Mutating a minibinder against YtxJ

The binder covers a patch of YtxJ, a bacillithiol system redox-active protein from Bacillaceae, where loops present a tryptophan, a histidine and a proline beside helices carrying lysines and an arginine. The binder itself is a helical protein of 83 residues.

Target sequence: MELLTTKEAFEQAVKNNASLVLLKHSLTCPISSKAKRQFVKFHENHEVPSYIIHIQENRDLSDYVAEYFGIKHESPQVFLIKNGEVIFDASHWNVTAKKLEKVVQ

Starting binder: SNRREDAREFVRAIRKFIRLARRQGNRVAVRLLRRLLRELRREGPSAEFAAAFMRVMGEVGEDDDEEVIAYGEFAWRFMASLQ

Co-folded model of the target and the binder:
């Protein structure tokens, strides 16, 4: 599980992995602790490269991700990305290991 | 009005989470939720109330319980509407 802090690192993660999961995580959002626990639970049960962006520390990158995929920024927010495309995203209370499991192959 | 409907929905949500917390033996959460319910009935829902409630929901809520998710999204939308 890796932190992403730059646009280049994000682009390399997307480019170099056929499948990856990405969590946009906020320490100031009331529901983000639960979302992170769900993301960690998914990572521990699946061998999918997993990345985190800390939104407050990396606002440029967080905004860039929204622009890059054309998906409105939410906090917290999770993406499942396959072959450079978002095939599933969820935010807030919908960030659950079970929802990720349903779409991971 | 909408505020009355929101208050009723929050009461239903808090009652569910009290039941969950009691089943879990989480006495601290039960006490906090009962305090929040009293505060809600006295003063109505506020952003501070919703934020405090969402924290307890995050601690007590069961994974993939659709009703928990729905109440969580309701509380979040309530907070967002106040900005």
């Amino acid at each position: 599980m890796e932190l992403l802090t730059t646009k280049e690192a994000f682009e390399q993660a997307v480019k170099n992995n056929a499948s990856l999961v990405l969590l946009k995580h906020s320490l100031t959002c009331p529901i983000s602790s639960k979302a992170k626990r769900q993301f960690v639970k998914f990572h521990e049960n699946h061998e999918v490269p997993s990345y985190i962006i800390h939104i407050q520390e990396n606002r440029d990158l967080s905004d860039y991700v929204a622009e890059y995929f054309g998906i409105k920024h939410e906090s917290p927010q999770v993406f499942l990305i396959k072959n450079g495309e978002v095939i599933f995203d969820a935010s807030h209370w919908n960030v659950t290991a079970k929802k990720l499991e349903k779409v991971v192959q | 009005s909408n505020r009355r409907e929101d208050a009723r929905e929050f009461v239903r949500a808090i009652r569910k989470f009290i039941r969950l917390a009691r089943r879990q033996g989480n006495r601290v959460a039960v006490r906090l939720l009962r305090r929040l319910l009293r505060e809600l009935r006295r003063e109505g829902p506020s952003a501070e109330f919703a934020a405090a409630f969402m924290r307890v929901m995050g601690e007590v809520g069961e994974d993939d319980d659709e009703e928990v998710i729905a109440y969580g999204e309701f509380a979040w939308r309530f907070m967002a509407s106040l900005q």

All structures here are computed, so every effect on binding is a prediction and not a measurement. Each variant is ranked against the parent sequence, meaning the best design up to that point. Residues belong to the binder unless marked as the target's.

1. Q: G72, in helix 4, makes a backbone hydrogen bond to target W93. Assume G72Y is introduced: is binding predicted to drop?
A: Yes, it is predicted to drop steeply, and glycine stays. No reliable bound arrangement emerges. Glycine probably lets the helix approach target W93 more closely than a tyrosine ring allows.

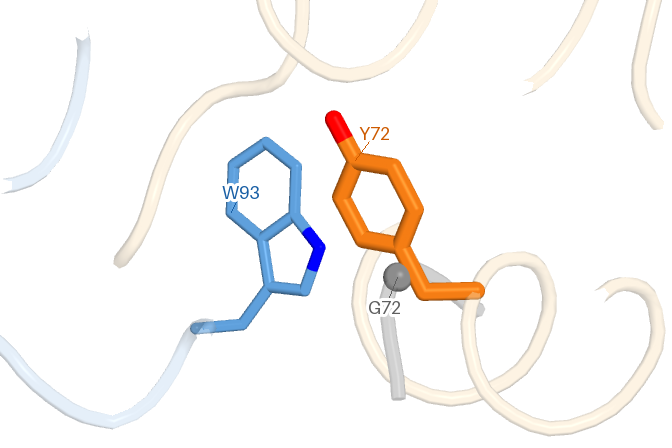
G72Y beside target W93, with the old side chain in gray, the new one in orange and target residues in blue. Throughout, dashed lines are the polar contacts of just the one model drawn; the text follows the consensus of the predictions, so the two can differ.

2. Q: In helix 4, E66 grazes target K99, while E73 lies against target W93 and hydrogen-bonds to its backbone. What do E66R and E73P together do to the strength of the complex?
A: They greatly weaken it in the prediction and are discarded. The binder cannot be placed with confidence. Proline removes the hydrogen-bonding side chain and tends to break helices, making it the likelier cause, though neither mutation is tested alone.

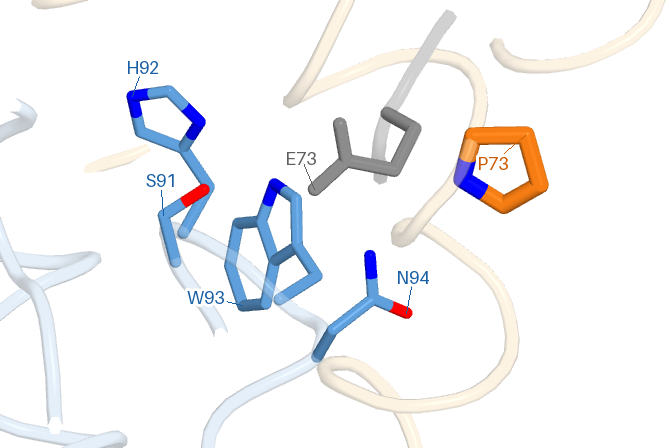
E73P with target S91, H92, W93 and N94.

3. Q: M54, in helix 3, rests against target W93. How does M54Q look for binding?
A: Promising: predicted binding improves, and Q54 enters the parent sequence. Glutamine keeps the packing and adds a hydrogen bond to target W93, so a polar tip on a side chain of similar length seems to suit this spot. Elsewhere, I69 gains contact with target N94 and T96, while G58 loses its backbone hydrogen bond to target R37.

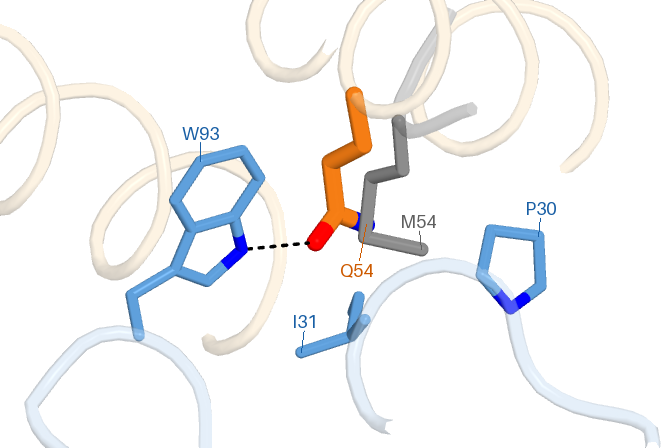
M54Q with target P30, I31 and W93.

4. Q: W76, in helix 4, leans on target H92. Should W76G go into an affinity-maturation round?
A: No; it is predicted to undermine binding severely. The model settles on no convincing complex. Glycine removes the entire aromatic surface that meets the histidine and may also loosen the helix.

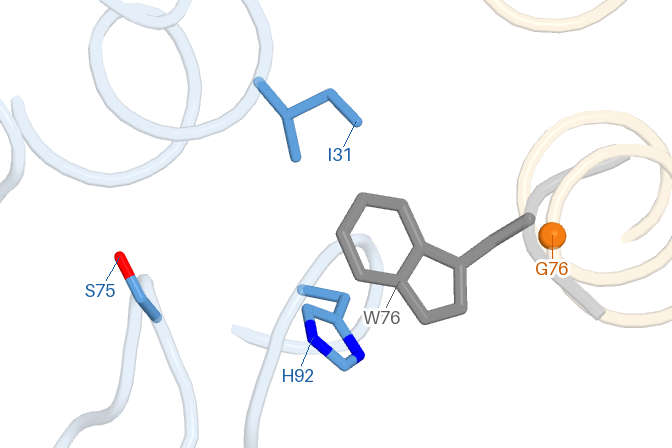
W76G with target I31, S75 and H92.

5. Q: G58, in helix 3, brushes target R37 and W93, and G72 bonds through its backbone to target W93. Is the variant with G58W and G72L a stronger or weaker binder than the parent sequence?
A: Much weaker, by prediction, so both glycines remain. Its placement on the target is uncertain. Two bulky side chains plausibly hold the helices away from the surface, but their separate effects are unknown.

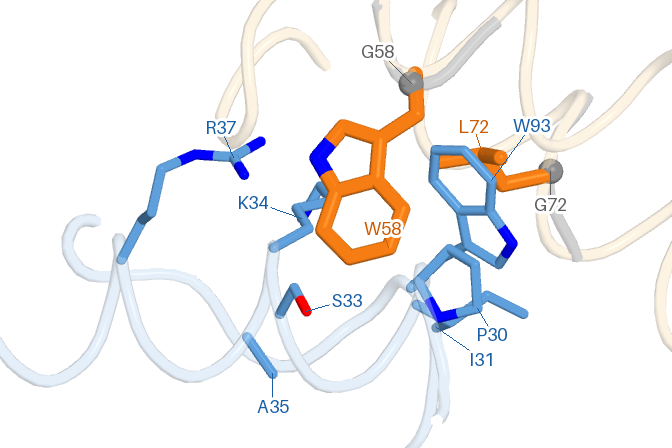
G58W and G72L overlaid on the parent's bound position, with target residues including I31, K34, R37 and W93.

6. Q: Assume G72W is introduced, replacing the glycine whose backbone hydrogen-bonds to target W93. Is binding predicted to drop?
A: Yes, a large drop is predicted, and the parent sequence stands. There is no trustworthy complex to inspect, but the largest side chain probably competes for the space that target W93 occupies.

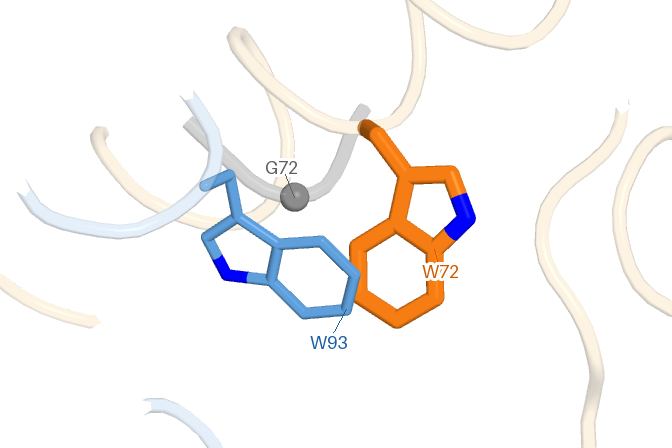
G72W overlaid on the parent's bound position, beside target W93.

7. Q: Loop residue D63 forms a salt bridge with target R37, and both touches and hydrogen-bonds to target K34 and Q38. What does D63Q do to the strength of the complex?
A: It sharply weakens the modelled complex, so aspartate is kept. No dependable binding mode appears. Glutamine can still form hydrogen bonds but is longer and neutral, which suggests that this basic patch favors a short, negative side chain.

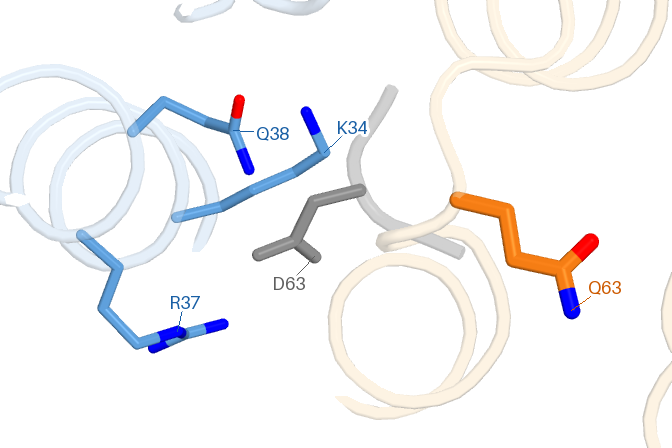
D63Q with target K34, R37 and Q38.

8. Q: Next to D63 and its salt bridge with target R37, D64 makes only glancing contact with target Q38, K41 and K98. How do D63R and D64E look for binding?
A: Poor; predicted binding deteriorates greatly, and neither is retained. The binder finds no clear seat. Arginine may be repelled by the target's positive charges, although a cost from lengthening residue 64 cannot be excluded.

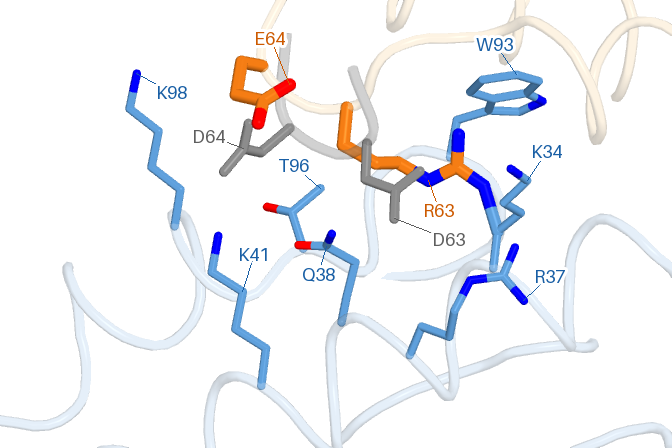
D63R and D64E with target residues including K34, R37, Q38, K41 and K98.

9. Q: G72 still makes its backbone hydrogen bond to target W93 now that the parent sequence carries Q54. Should G72Y go into affinity maturation on this background?
A: No; it is again expected to damage binding badly, with no credible docking. The added hydrogen bond from Q54 apparently cannot make up for crowding at position 72.

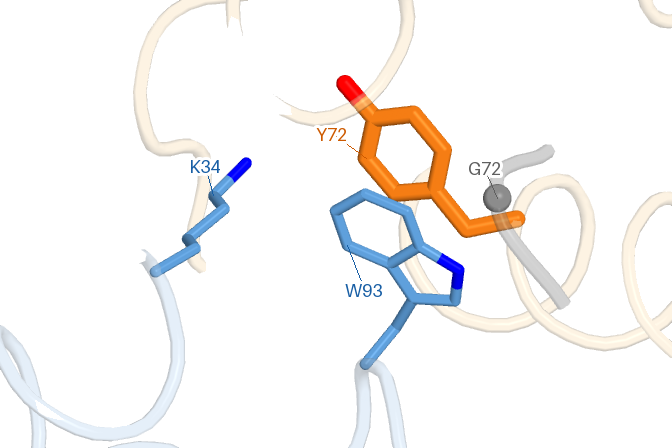
G72Y with target K34 and W93.

10. Q: M57, in helix 3, sits against target W93, and E66, in helix 4, now skims target K102. Is the variant with M57A and E66D a stronger or weaker binder than the parent sequence?
A: Stronger, the prediction says, and both mutations are carried forward. A57 still meets target W93, while D66 has no lasting target contact. G58 regains its backbone hydrogen bond to target R37, and D63 adds a salt bridge with target K41. The smaller alanine may let helix 3 settle closer, but the gain can be assigned only to the pair.

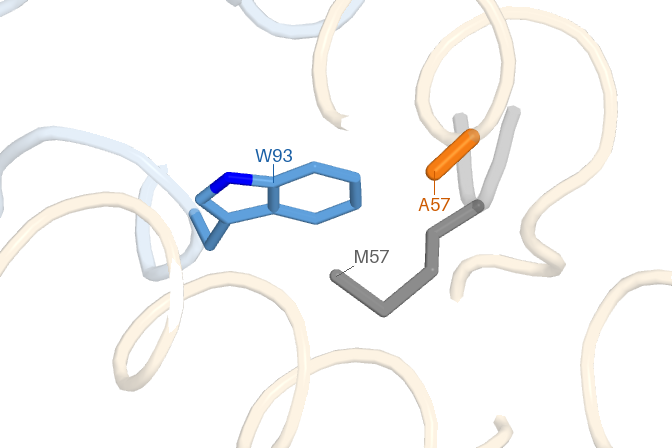
M57A beside target W93.

11. Q: In helix 4, V68 contacts target W93 and W76 contacts target H92. Assume V68I and W76N are introduced: is binding predicted to drop?
A: Yes, it is predicted to drop, and the pair is set aside. N76 hydrogen-bonds to target H92, but I68 hardly reaches target W93. F17 gains packing against that tryptophan as Q54 loses it. A small polar contact may be a poor trade for a broad aromatic one, though isoleucine could share the blame.

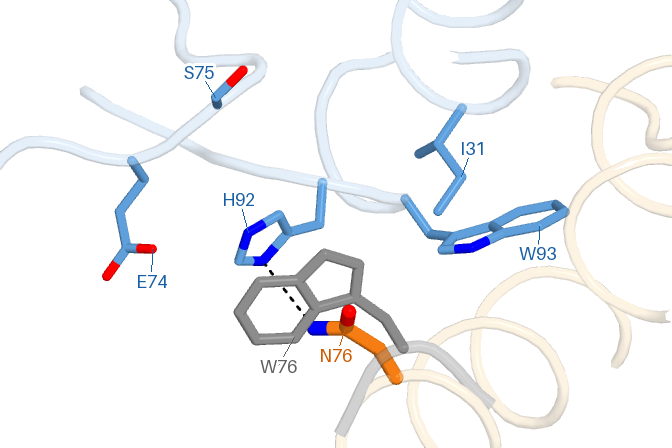
W76N with target I31, E74, S75, H92 and W93.

12. Q: Q54 lies against target I31 and W93 and hydrogen-bonds to the latter, while W76 covers target H92. What do Q54I and W76Y do to the strength of the complex?
A: They are predicted to weaken it greatly, so the parent sequence is unchanged. Y76 still meets target H92, but I54 keeps only target I31. F17 picks up target W93, and D63 loses its salt bridge with target K41. Losing glutamine's hold on the tryptophan is a plausible cause, and the smaller ring at 76 may contribute.

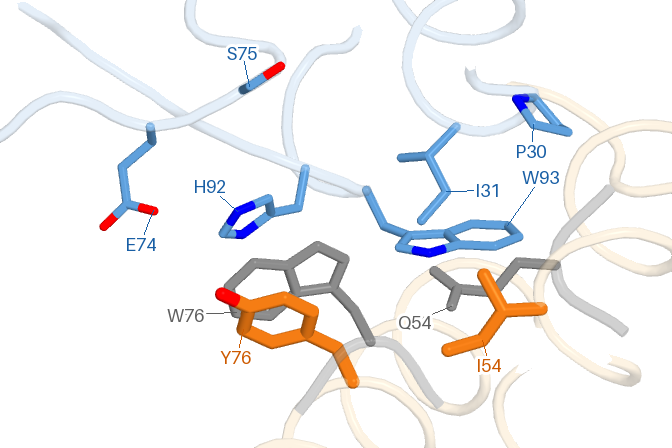
Q54I and W76Y with target residues including P30, I31, H92 and W93.

13. Q: The backbones of G58 and G72 hydrogen-bond to target R37 and W93, respectively. How do G58A and G72L look for binding?
A: Poor; computed binding falls a long way, and both are rejected. L72 keeps the backbone bond and presses on target W93, while A58 only grazes target R37. The binder shifts, bringing A50, F53 and V60 onto target P30, W93 and K34, respectively, and Q54 loses its contacts with target I31 and W93. The added bulk seems to fit only by displacing the binder.

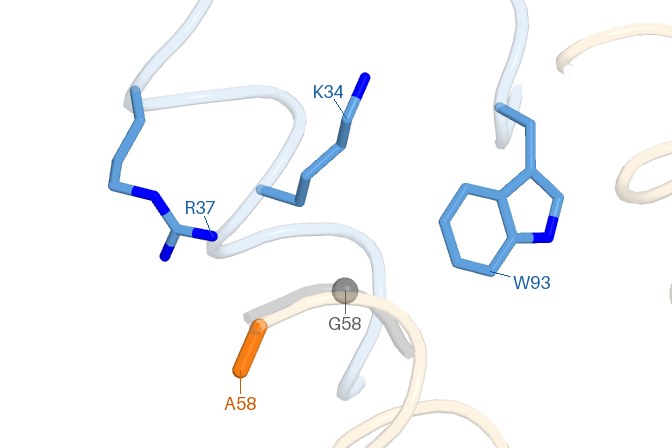
G58A with target K34, R37 and W93.

14. Q: V68, in helix 4, nestles against target W93. Should V68G go into the affinity-maturation round?
A: No; it is predicted to erode binding severely, leaving no well-defined complex. On this parent, removing valine probably opens a gap beside the tryptophan with nothing to compensate for it.

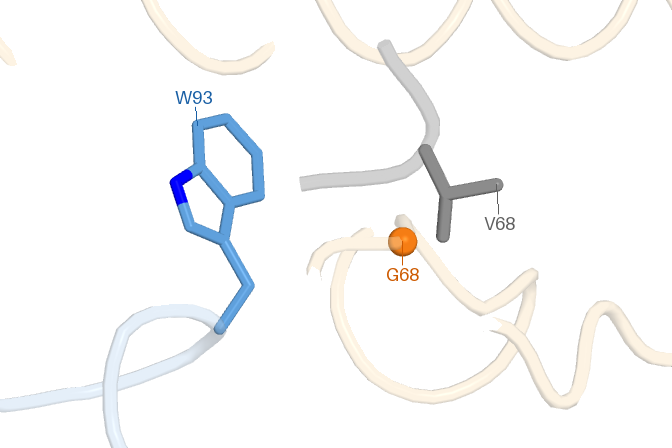
V68G beside target W93.

15. Q: M79, in helix 4, has no persistent contact with the target. Is the M79W variant a stronger or weaker binder than the parent sequence?
A: Much stronger in the prediction, and W79 joins the parent sequence. The new ring reaches target P30. A51 also gains contact with that proline and F17 with target W93, while Q54 leaves target I31. Aromatic faces pair well with proline rings, so the mutation likely extends the buried nonpolar surface.

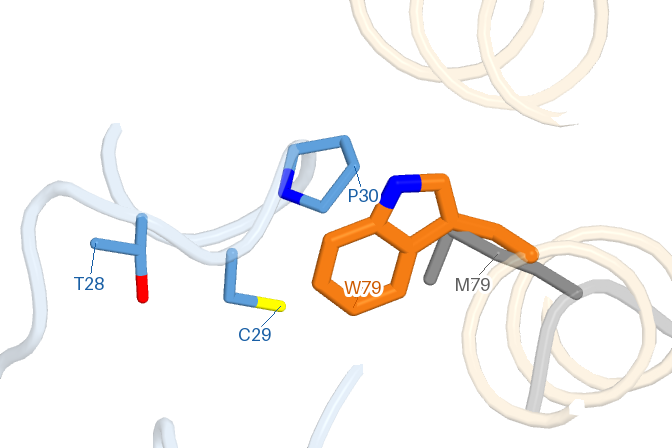
M79W with target T28, C29 and P30.

16. Q: G58 now lightly brushes target I31, K34, R37 and W93, and V68 rests on target W93. Assume G58V and V68G are introduced: is binding predicted to drop?
A: No, it is predicted to stay about level, and the parent sequence is kept. G68 has no steady contact, but V58 fits against target P30, I31 and W93. D66 gains a salt bridge with target K98, and E73 a hydrogen bond to target H92. Meanwhile F17 leaves target W93, and A51 and Q54 leave target P30. New packing at 58 may offset the loss at 68, though W79, absent when V68G is tested alone, could also cushion it.

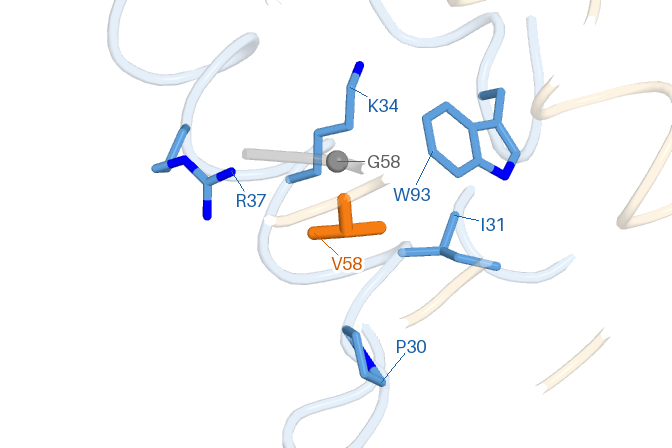
G58V with target P30, I31, K34, R37 and W93.

17. Q: G72 retains its backbone hydrogen bond to target W93. What does G72I do to the strength of the complex?
A: It weakens the predicted complex drastically and is not adopted. No bound position is modelled reliably. Isoleucine branches close to the backbone and probably obstructs the same close approach as the other bulky replacements.

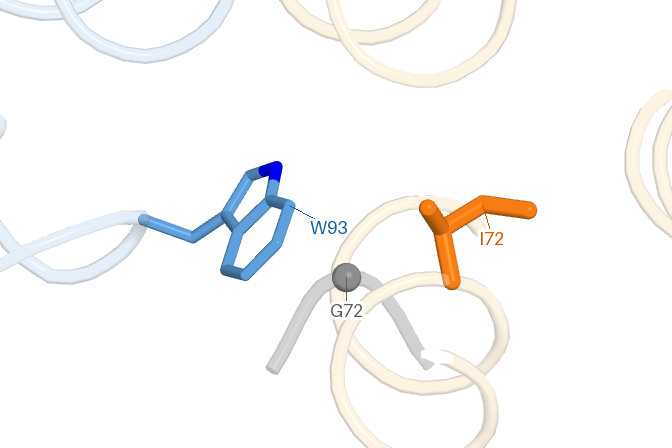
G72I beside target W93.

The best design overall is variant 15, which carries M54Q, M57A, E66D and M79W and is predicted to bind far better than the start, with a confidently modelled interface.

Final binder: SNRREDAREFVRAIRKFIRLARRQGNRVAVRLLRRLLRELRREGPSAEFAAAFQRVAGEVGEDDDDEVIAYGEFAWRFWASLQ

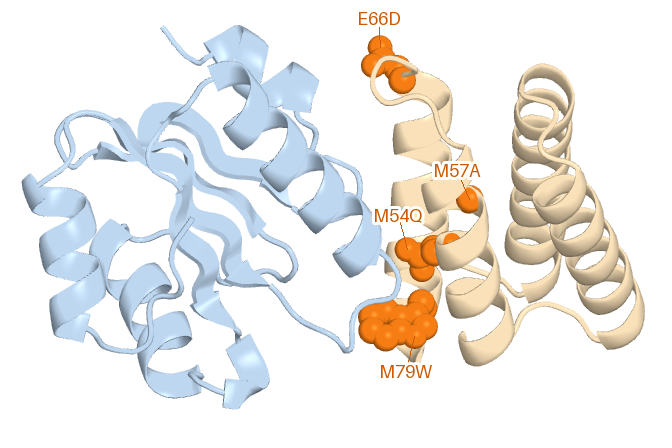
The whole final complex, with the target in pale blue, the binder in pale orange and the side chains that differ from the start as orange spheres.

The predictions favor a binder that encloses target W93. F17, A57, V68 and I69 supply nonpolar surface, while Q54, E73 and the backbone of G72 supply hydrogen bonds. Position 54 does best with glutamine, which both packs and bonds, and alanine suffices at 57. Position 72 favors glycine: every variant with tyrosine, tryptophan, leucine or isoleucine there fares far worse, although small replacements are untested.

Around that center, the predictions favor large aromatic side chains, with W76 against target C29 and H92 and W79 against target P30. Acidic residues suit the target's basic helices: in the final model, E59 pairs with target R37, D63 with target K34, and D64 with target K98.

The changes to avoid, by these predictions, are bulk at 72, loss of the negative charge at 63, shrinking W76, removing V68 without compensating packing elsewhere, and probably proline at 73.